Q: The target is vacuolar proton pump subunit H from Citrus, possibly a single domain of it: MHKDPLFWRDNITNFEENDFQILRVLLTILDTSSDPRALAVACFDLSQFIQYHPAGRVIVTDLKAKERVMKLMNHENTEVTKSALLCIQRLFLGAKYTSFLQA

The starting design is a 90-residue minibinder: SDEIIDAFERFVKVVVRKIEDPEVVREIRELYREALRKIEDVSDDDEIKMIIINTGIDIVLLILDNTPKDKEVRRVAAKALIELLDALQQ

Here is the predicted structure of the unmutated complex.
Amino acid sequence: MHKDPLFWRDNITNFEENDFQILRVLLTILDTSSDPRALAVACFDLSQFIQYHPAGRVIVTDLKAKERVMKLMNHENTEVTKSALLCIQRLFLGAKYTSFLQA
Amino acid sequence: SDEIIDAFERFVKVVVRKIEDPEVVREIRELYREALRKIEDVSDDDEIKMIIINTGIDIVLLILDNTPKDKEVRRVAAKALIELLDALQQ
């Protein structure tokens, strides 16, 4: 998990390589992992991709991320649920809402 | 008067009905009233949706922080938010 905004800004184009392979790995983690930390990290990384890629919300929506993240809103681990809620915020609002997530 | 605002009201009613703590209910209703005040001066539906989504998420976060052991309340709040989000995507 990379919390450095400069990392995301400087490396966002690497996420486009191989038909968005990195994003597809994150979505696979959301589908298959039983590790709350891995789930929370995957939600965070998706939300950062949406923030820093000009078409991020459209790309992630086309990959069916909304359905996966919304399932995690019912997760028993609160950190997973909170991460899913913040990811949902960006999925529905896009980059306009990024300032509230930098707390 | 708007379908968007009606969906928001339904969300708030559903979650408030499940909350036993009157202090939490009061905080939820205050968040709701503040959102309605912001919407009053706004004509853009996308901006109205943004205010409603932000408020809905804040309400669920408040519920998670104040009822951490009540799985049924958490399930109802999450489901209600999902239904609100679905209604706003039209």
């Amino acid at each position: 998990m990379h919390k450095d905004p400069l990392f995301w800004r400087d490396n966002i184009t690497n996420f486009e390589e191989n038909d968005f392979q990195i994003l597809r790995v994150l979505l696979t983690i959301l589908d298959t992992s039983s590790d709350p930390r891995a789930l929370a990290v995957a939600c965070f990384d998706l939300s950062q991709f949406i923030q820093y890629h000009p078409a991020g919300r459209v790309i992630v929506t086309d990959l069916k991320a909304k359905e996966r993240v919304m399932k995690l809103m019912n997760h028993e681990n609160t950190e997973v649920t909170k991460s899913a809620l913040l990811c949902i915020q960006r999925l529905f609002l896009g980059a306009k809402y990024t300032s509230f997530l930098q707390a | 008067s708007d379908e968007i605002i009606d969906a928001f009201e339904r969300f708030v009613k559903v979650v408030v009905r499940k909350i036993e703590d009157p202090e939490v209910v009061r905080e939820i209703r205050e968040l709701y009233r503040e959102a309605l005040r912001k919407i009053e001066d706004v004509s853009d539906d996308d901006e109205i949706k943004m205010i409603i989504i932000n408020t809905g998420i804040d309400i669920v976060l408040l519920i998670l922080d104040n009822t951490p052991k009540d799985k049924e309340v958490r399930r109802v709040a999450a489901k209600a938010l999902i239904e609100l989000l679905d209604a706003l995507q039209q």

Where do they meet?

A: The binder's third and fourth helices lie against a largely helical patch of the target. Its hydrophobic center includes Met70, Met73, Leu85, Ile88, Phe92 and Leu93, bordered by charged Glu67, Lys82 and Lys96 and a loop from Asn74 to Glu76. All structures here are predicted, and every binding outcome is computed from them rather than measured.

Q: What does p.Ile82Arg do in the binder's fourth helix?

A: It is expected to enhance affinity greatly. Isoleucine packs against the target's Met70 and Met73; arginine preserves that packing and adds a salt bridge to the target's Glu67. Its long stem and charged tip probably suit this boundary between hydrophobic and acidic surface. Binder Leu85 also gains contact with Met73. This candidate becomes the current lead.

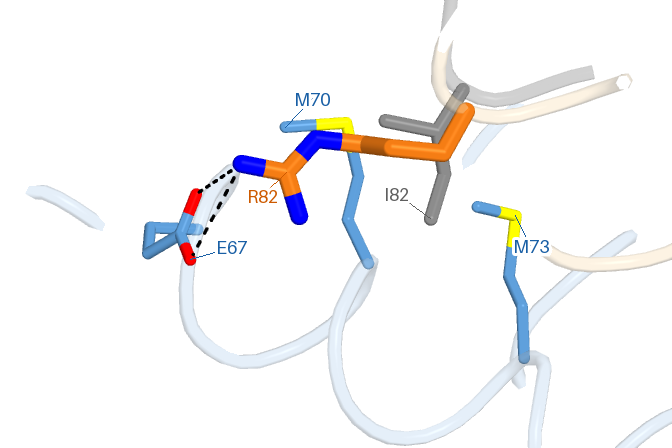
p.Ile82Arg beside target Glu67, Met70 and Met73, with the old side chain gray, the new one orange and target residues blue. The close-ups each come from a single predicted structure, whose polar contacts are dashed; only those that persist from model to model count as bonds in the text.

Q: What about p.Leu61Met with p.Lys79Ser?

A: The pair is predicted to be helpful, and both mutations carry forward. In the third helix, Met61 still rests on the target's Lys82 and Leu85 but exchanges Leu101 for Leu86. Position 79 has no steady target contact either way. Flexible methionine may fit this surface better, though its contribution is not isolated.

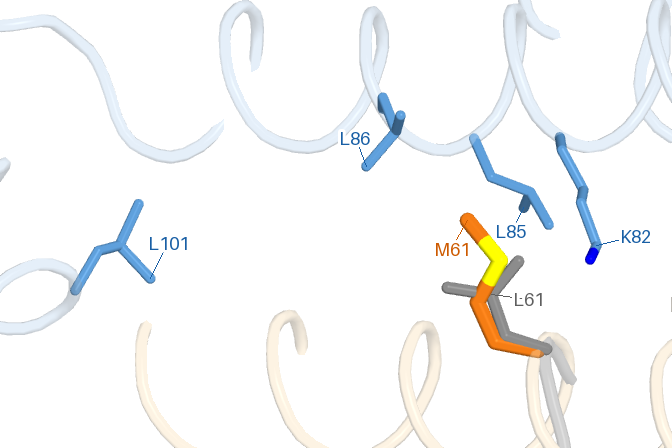
p.Leu61Met with target Lys82, Leu85, Leu86 and Leu101.

Q: And p.Glu47Asn, p.Met61Gln and p.Arg75Ala together?

A: This candidate is predicted to bind more weakly than the current lead. Gln61 only grazes the target's Leu85, giving up methionine's packing, and binder Leu85 loses the target's Met73 and Ile88. Position 47 stays uninvolved, while 75 still just brushes the target's Asn74. A polar amide on a hydrophobic patch is the likeliest cost.

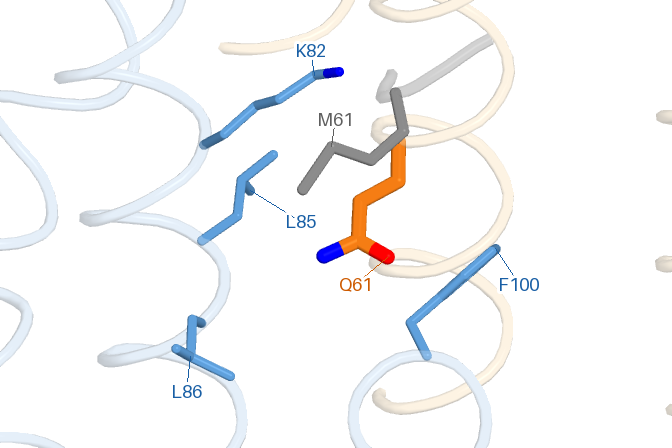
p.Met61Gln with target Lys82, Leu85, Leu86 and Phe100.

Q: How does p.Ala78Gly fare?

A: It is expected to reduce affinity sharply. Alanine's methyl group, on the fourth helix, sits against the target's Met73 and Asn74, which glycine scarcely reaches. Binder Arg74 and Leu85 also lose packing. Removing the methyl probably leaves a gap, and glycine tends to loosen helices.

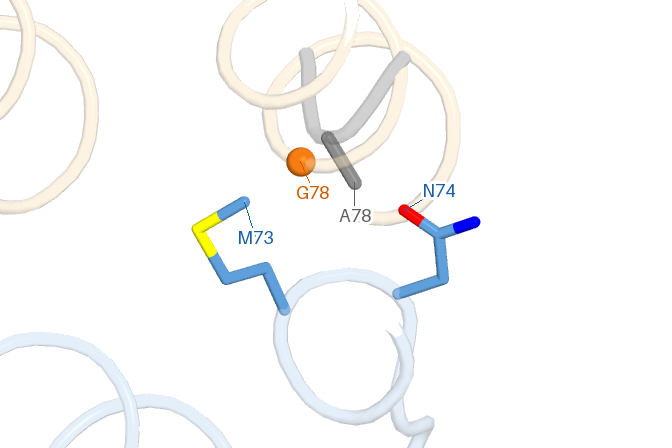
p.Ala78Gly with target Met73 and Asn74.

Q: What comes of p.Val60Ile plus p.Arg82Tyr?

A: The predicted effect is negative. Ile60 meets the target's Leu85 just as valine does. Tyr82 covers the target's Met70 and Met73 but, being uncharged, cannot keep the salt bridge to Glu67. That loss is a plausible cause, although the extra bulk at 60 could contribute.

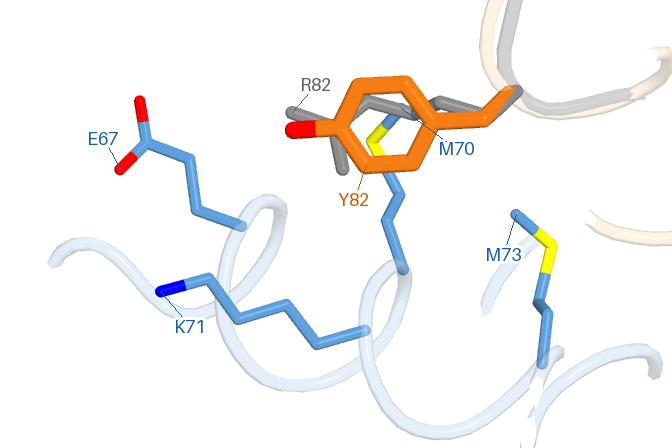
p.Arg82Tyr with target Glu67, Met70, Lys71 and Met73.

Q: Suppose the binder takes p.Leu64Arg, p.Arg74Leu and p.Leu85Glu?

A: The combination is predicted to be very harmful, and no reliable bound arrangement emerges. In the current lead, Leu64 lies against the target's Thr81 and Lys82, Arg74 hydrogen-bonds to the target's loop backbone and Thr78, and Leu85 nestles among the target's Met70, Met73, Ile88 and Phe92. Burying a charge there should be costly, but any of these mutations could be responsible.

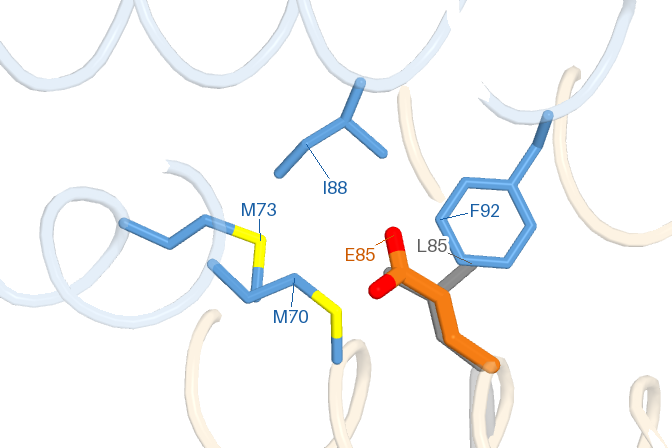
p.Leu85Glu, laid onto the earlier design's pose, with target Met70, Met73, Ile88 and Phe92.

Q: What happens with p.Asp65Pro and p.Gln89His?

A: This candidate is predicted to bind much more weakly. His89, in the binder's terminal loop, retains glutamine's contact with the target's Phe92. Pro65 forfeits aspartate's salt bridge to the target's Lys82, binder Leu64 loses that lysine too, and binder Arg74 sheds hydrogen bonds. Proline may both remove a useful charge and distort the third helix.

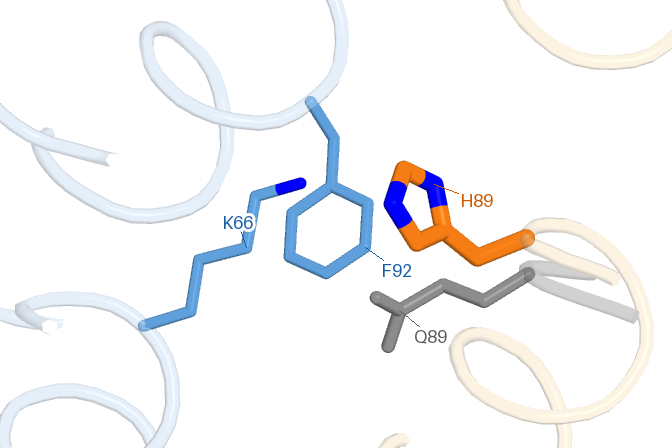
p.Gln89His with target Lys66 and Phe92.

Q: How about p.Glu47Asn, p.Met50Gly and p.Met61Lys?

A: Together they are expected to reduce affinity. Previously uninvolved position 47 gains packing and a backbone hydrogen bond with the target's Tyr97. However, Gly50 gives up methionine's packing on the target's Leu93, and Lys61, like glutamine, only skims the target's Leu85. Losing both methionines probably outweighs the gain.

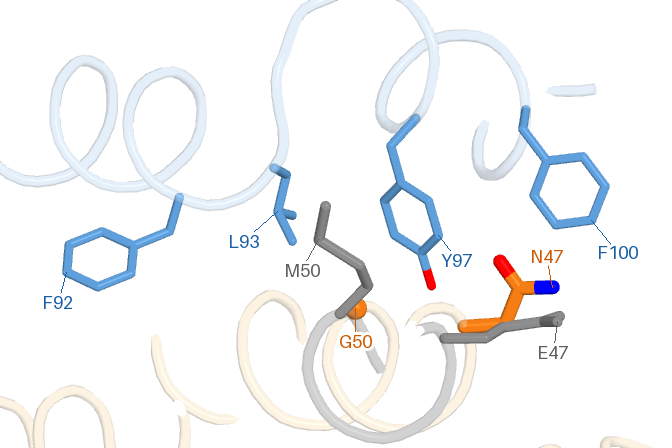
p.Met50Gly and p.Glu47Asn with target Phe92, Leu93, Tyr97 and Phe100.

Q: And p.Met50Glu, p.Arg75His and p.Arg82Lys?

A: The set is predicted to be harmful, despite new polar contacts. Glu50 stays against the target's Leu93, adding a salt bridge to Lys96 and a hydrogen bond to Tyr97, while His75 hydrogen-bonds to the target's Asn74. Lys82 keeps the methionine packing but misses the target's Glu67. Lysine's shorter reach may matter, as may the cost of stripping water from Glu50.

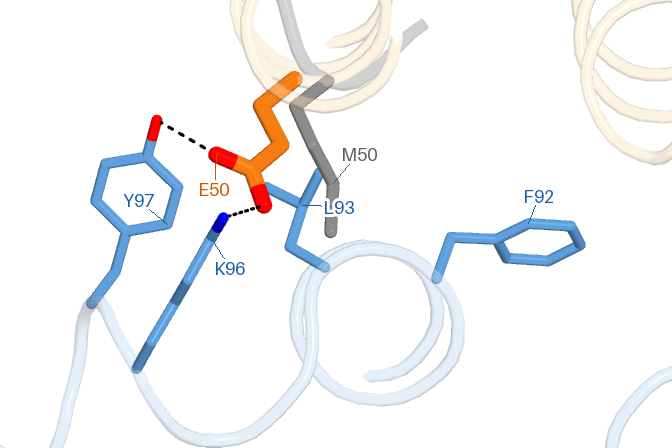
p.Met50Glu with target Phe92, Leu93, Lys96 and Tyr97.

Q: What does p.Leu85Ile do alone?

A: Its predicted effect is negative. Isoleucine retains the target's Met70 and Phe92 but loses Met73 and Ile88, and binder Ile53 parts from the target's Leu93. The isomers are similarly hydrophobic, so shape is the likely issue: isoleucine branches closer to the backbone and seems to fill this pocket less well.

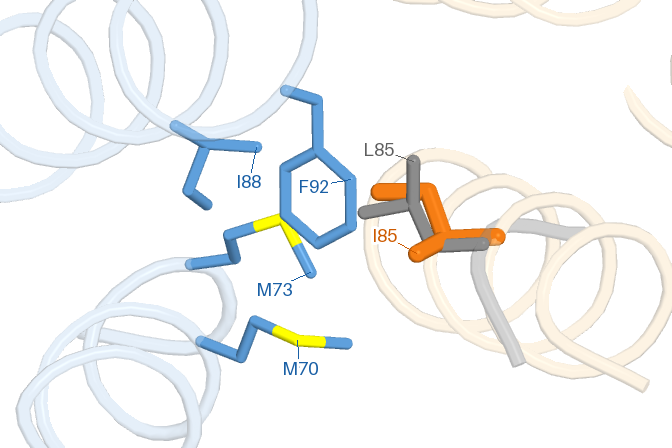
p.Leu85Ile with target Met70, Met73, Ile88 and Phe92.

Q: And p.Arg82Lys combined with p.Leu85Ile?

A: This candidate is predicted to bind far more weakly than the current lead. Ile85 loses the same packing, and Lys82 again lacks the bridge to the target's Glu67, although binder Ile57 picks up the target's Leu85. The drop exceeds that for p.Leu85Ile alone, suggesting that positive charge by itself cannot replace arginine at 82.

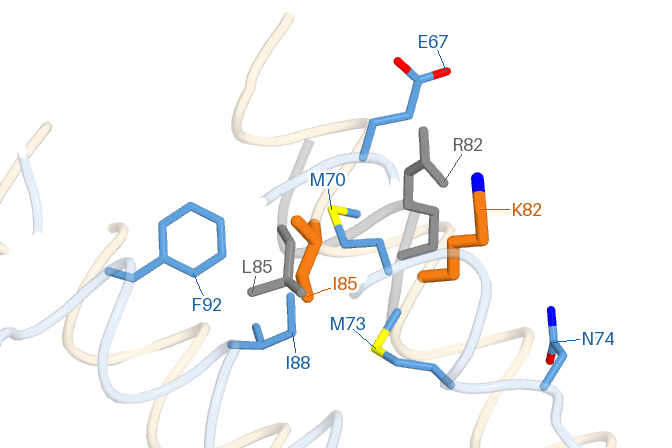
p.Leu85Ile and p.Arg82Lys with target Glu67, Met70, Met73, Asn74, Ile88 and Phe92.

Q: What is the outcome of p.Asp86Arg?

A: It is expected to reduce affinity. Aspartate, on the fourth helix, only brushes the target's Met70, and arginine makes merely glancing contact with Met70 and Glu67. Meanwhile binder Arg82 trades its Glu67 salt bridge for a hydrogen bond to the target's Asn74. In this candidate neither arginine pairs with the glutamate, which may explain the decline.

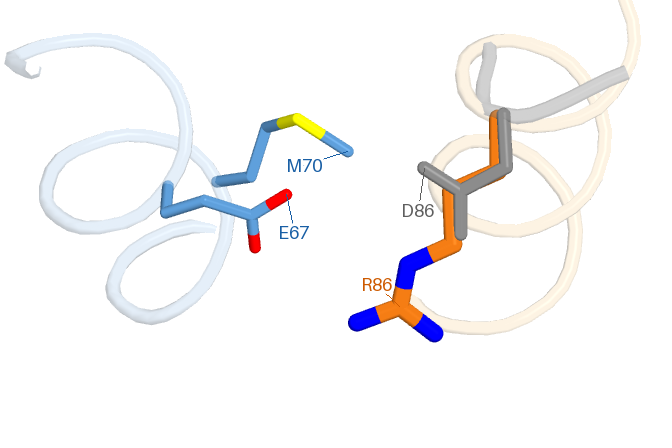
p.Asp86Arg with target Glu67 and Met70.

Q: What about p.Ile57Val?

A: It is predicted to be harmless, with no clear gain, so the current lead stands. Valine keeps contact with the target's Gln89 and swaps Ile88 for the target's Leu85, while binder Arg74 loses packing on the target's Thr78. This third-helix position apparently tolerates a slightly smaller hydrophobic residue.

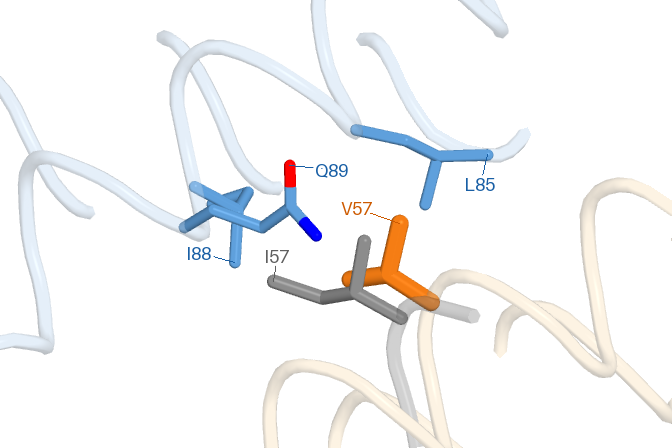
p.Ile57Val with target Leu85, Ile88 and Gln89.

Q: How does p.Leu64Tyr fare?

A: It is predicted to be very harmful. Tyrosine stays on the target's Thr81, leaves Lys82, and reaches Met73 with packing and a backbone hydrogen bond. Binder Arg74 loses its hydrogen bond to the target's Glu76 backbone and its packing on Thr78. The ring may simply be too bulky for this corner.

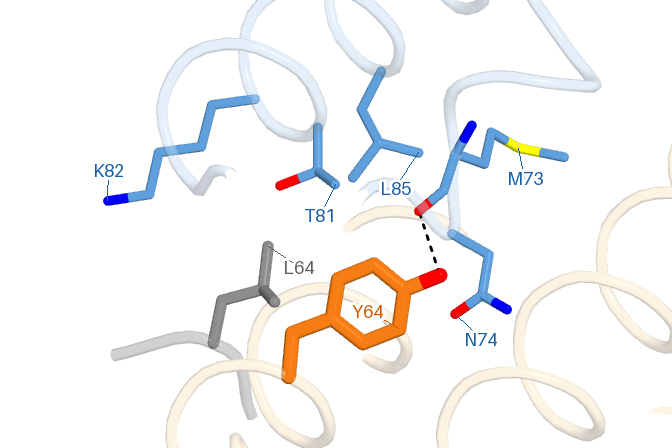
p.Leu64Tyr with target Met73, Asn74, Thr81, Lys82 and Leu85.

Q: What follows from p.Glu47Tyr, p.Arg75Ala and p.Ala78Glu?

A: The predicted effect is strongly negative. Positions 47 and 75 remain marginal. Glu78 contacts the target's Met73 and Asn74 as alanine does, but binder Ile53, Leu64 and Arg74 all lose packing. A larger, charged residue at 78 may push the surfaces apart, though it is not tested alone.

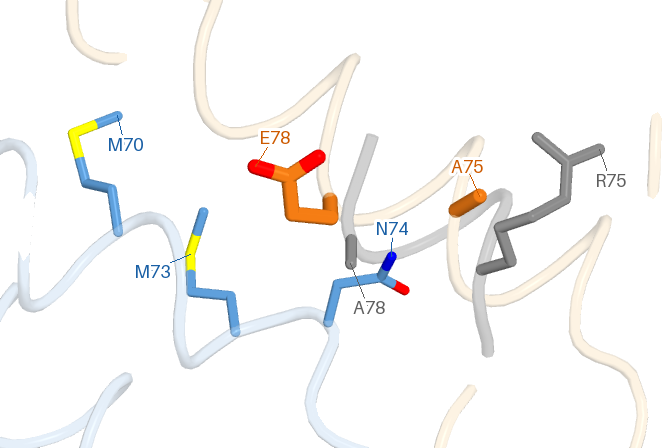
p.Ala78Glu and p.Arg75Ala with target Met70, Met73 and Asn74.

Q: And p.Leu64Thr, p.Arg75Asp and p.Asp86Arg?

A: This candidate is predicted to bind more tightly and becomes the current lead. Compact Thr64 packs on the target's Thr78 and Thr81 instead of Thr81 and Lys82. Asp75 turns a glancing contact with the target's Asn74 into a hydrogen bond. Arg86 now forms a salt bridge with the target's Glu67, and binder Arg82 hydrogen-bonds to the target's Met70 backbone, although binder Arg74 loses Glu76 and Thr78. Since p.Asp86Arg alone is unfavorable, context evidently matters, and no single mutation can take the credit.

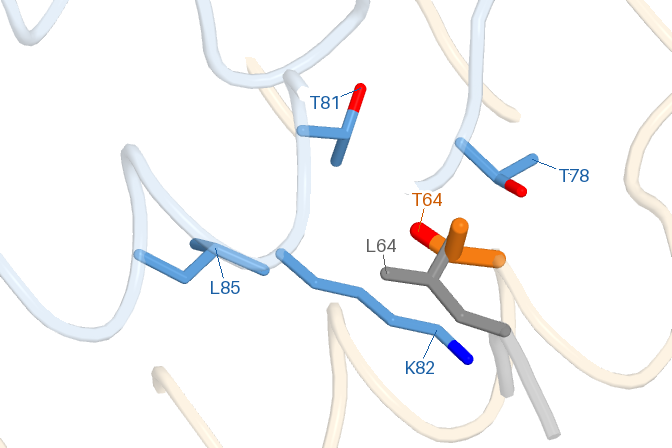
p.Leu64Thr with target Thr78, Thr81, Lys82 and Leu85.

Q: What does p.Ala78Met do?

A: It is expected to reduce affinity markedly. Methionine keeps the target's Met73 and reaches the target's Leu85 instead of Asn74. Despite new contacts from binder Asp75 and Arg86, binder Val60 and Thr64 lose packing and Arg74 loses its hydrogen bond to the target's His75 backbone. Together with glycine and glutamate, this suggests a space sized for a methyl group.

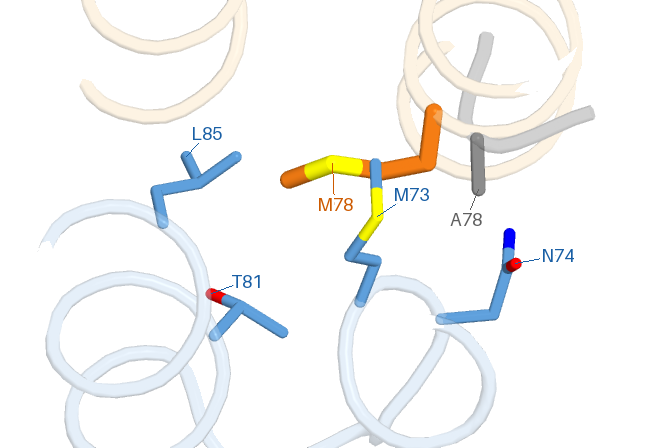
p.Ala78Met with target Met73, Asn74, Thr81 and Leu85.

Q: Which design is best overall?

A: The one carrying p.Leu61Met, p.Leu64Thr, p.Arg75Asp, p.Lys79Ser, p.Ile82Arg and p.Asp86Arg. It is predicted to bind far more tightly than the start, with a confidently modelled interface. Its sequence is: SDEIIDAFERFVKVVVRKIEDPEVVREIRELYREALRKIEDVSDDDEIKMIIINTGIDIVMLITDNTPKDKEVRDVAASALRELLRALQQ

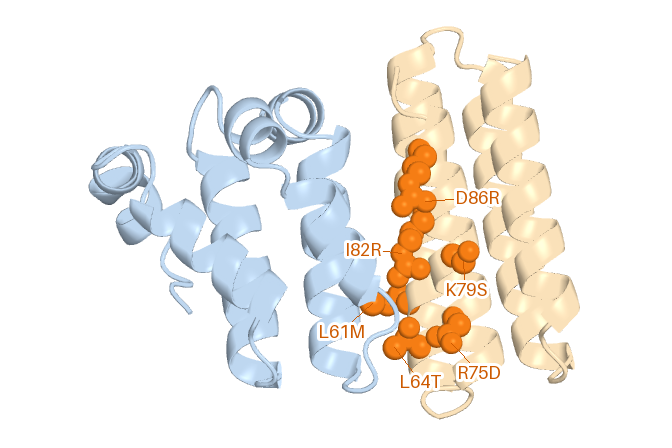
The whole final complex, with the target pale blue, the binder pale orange and side chains that differ from the start as orange spheres.

Q: What does this target want from a binder?

A: The predictions favor a closely fitted hydrophobic center: leucine at binder position 85, alanine at 78, and nonpolar residues at 50, 57 and 61, with methionine preferred at 61 on the evidence of combined mutations. At the rim, they favor arginine at 82 over the target's methionines and a salt bridge to its Glu67, supplied by binder Arg82 or, in the best design, Arg86. That design also pairs binder Asp65 and Asp46 with the target's Lys82 and Lys96, places small Thr64 beside the target's threonines, and holds the target's loop through Arg74 and Asp75.

The predictions argue against shrinking or enlarging position 78, isoleucine at 85, a bulky ring at 64 and lysine at 82. Less certainly, they disfavor polar residues at 61 or 85, glycine at 50 and proline at 65. New contacts often fail to compensate when the surrounding fit is disturbed.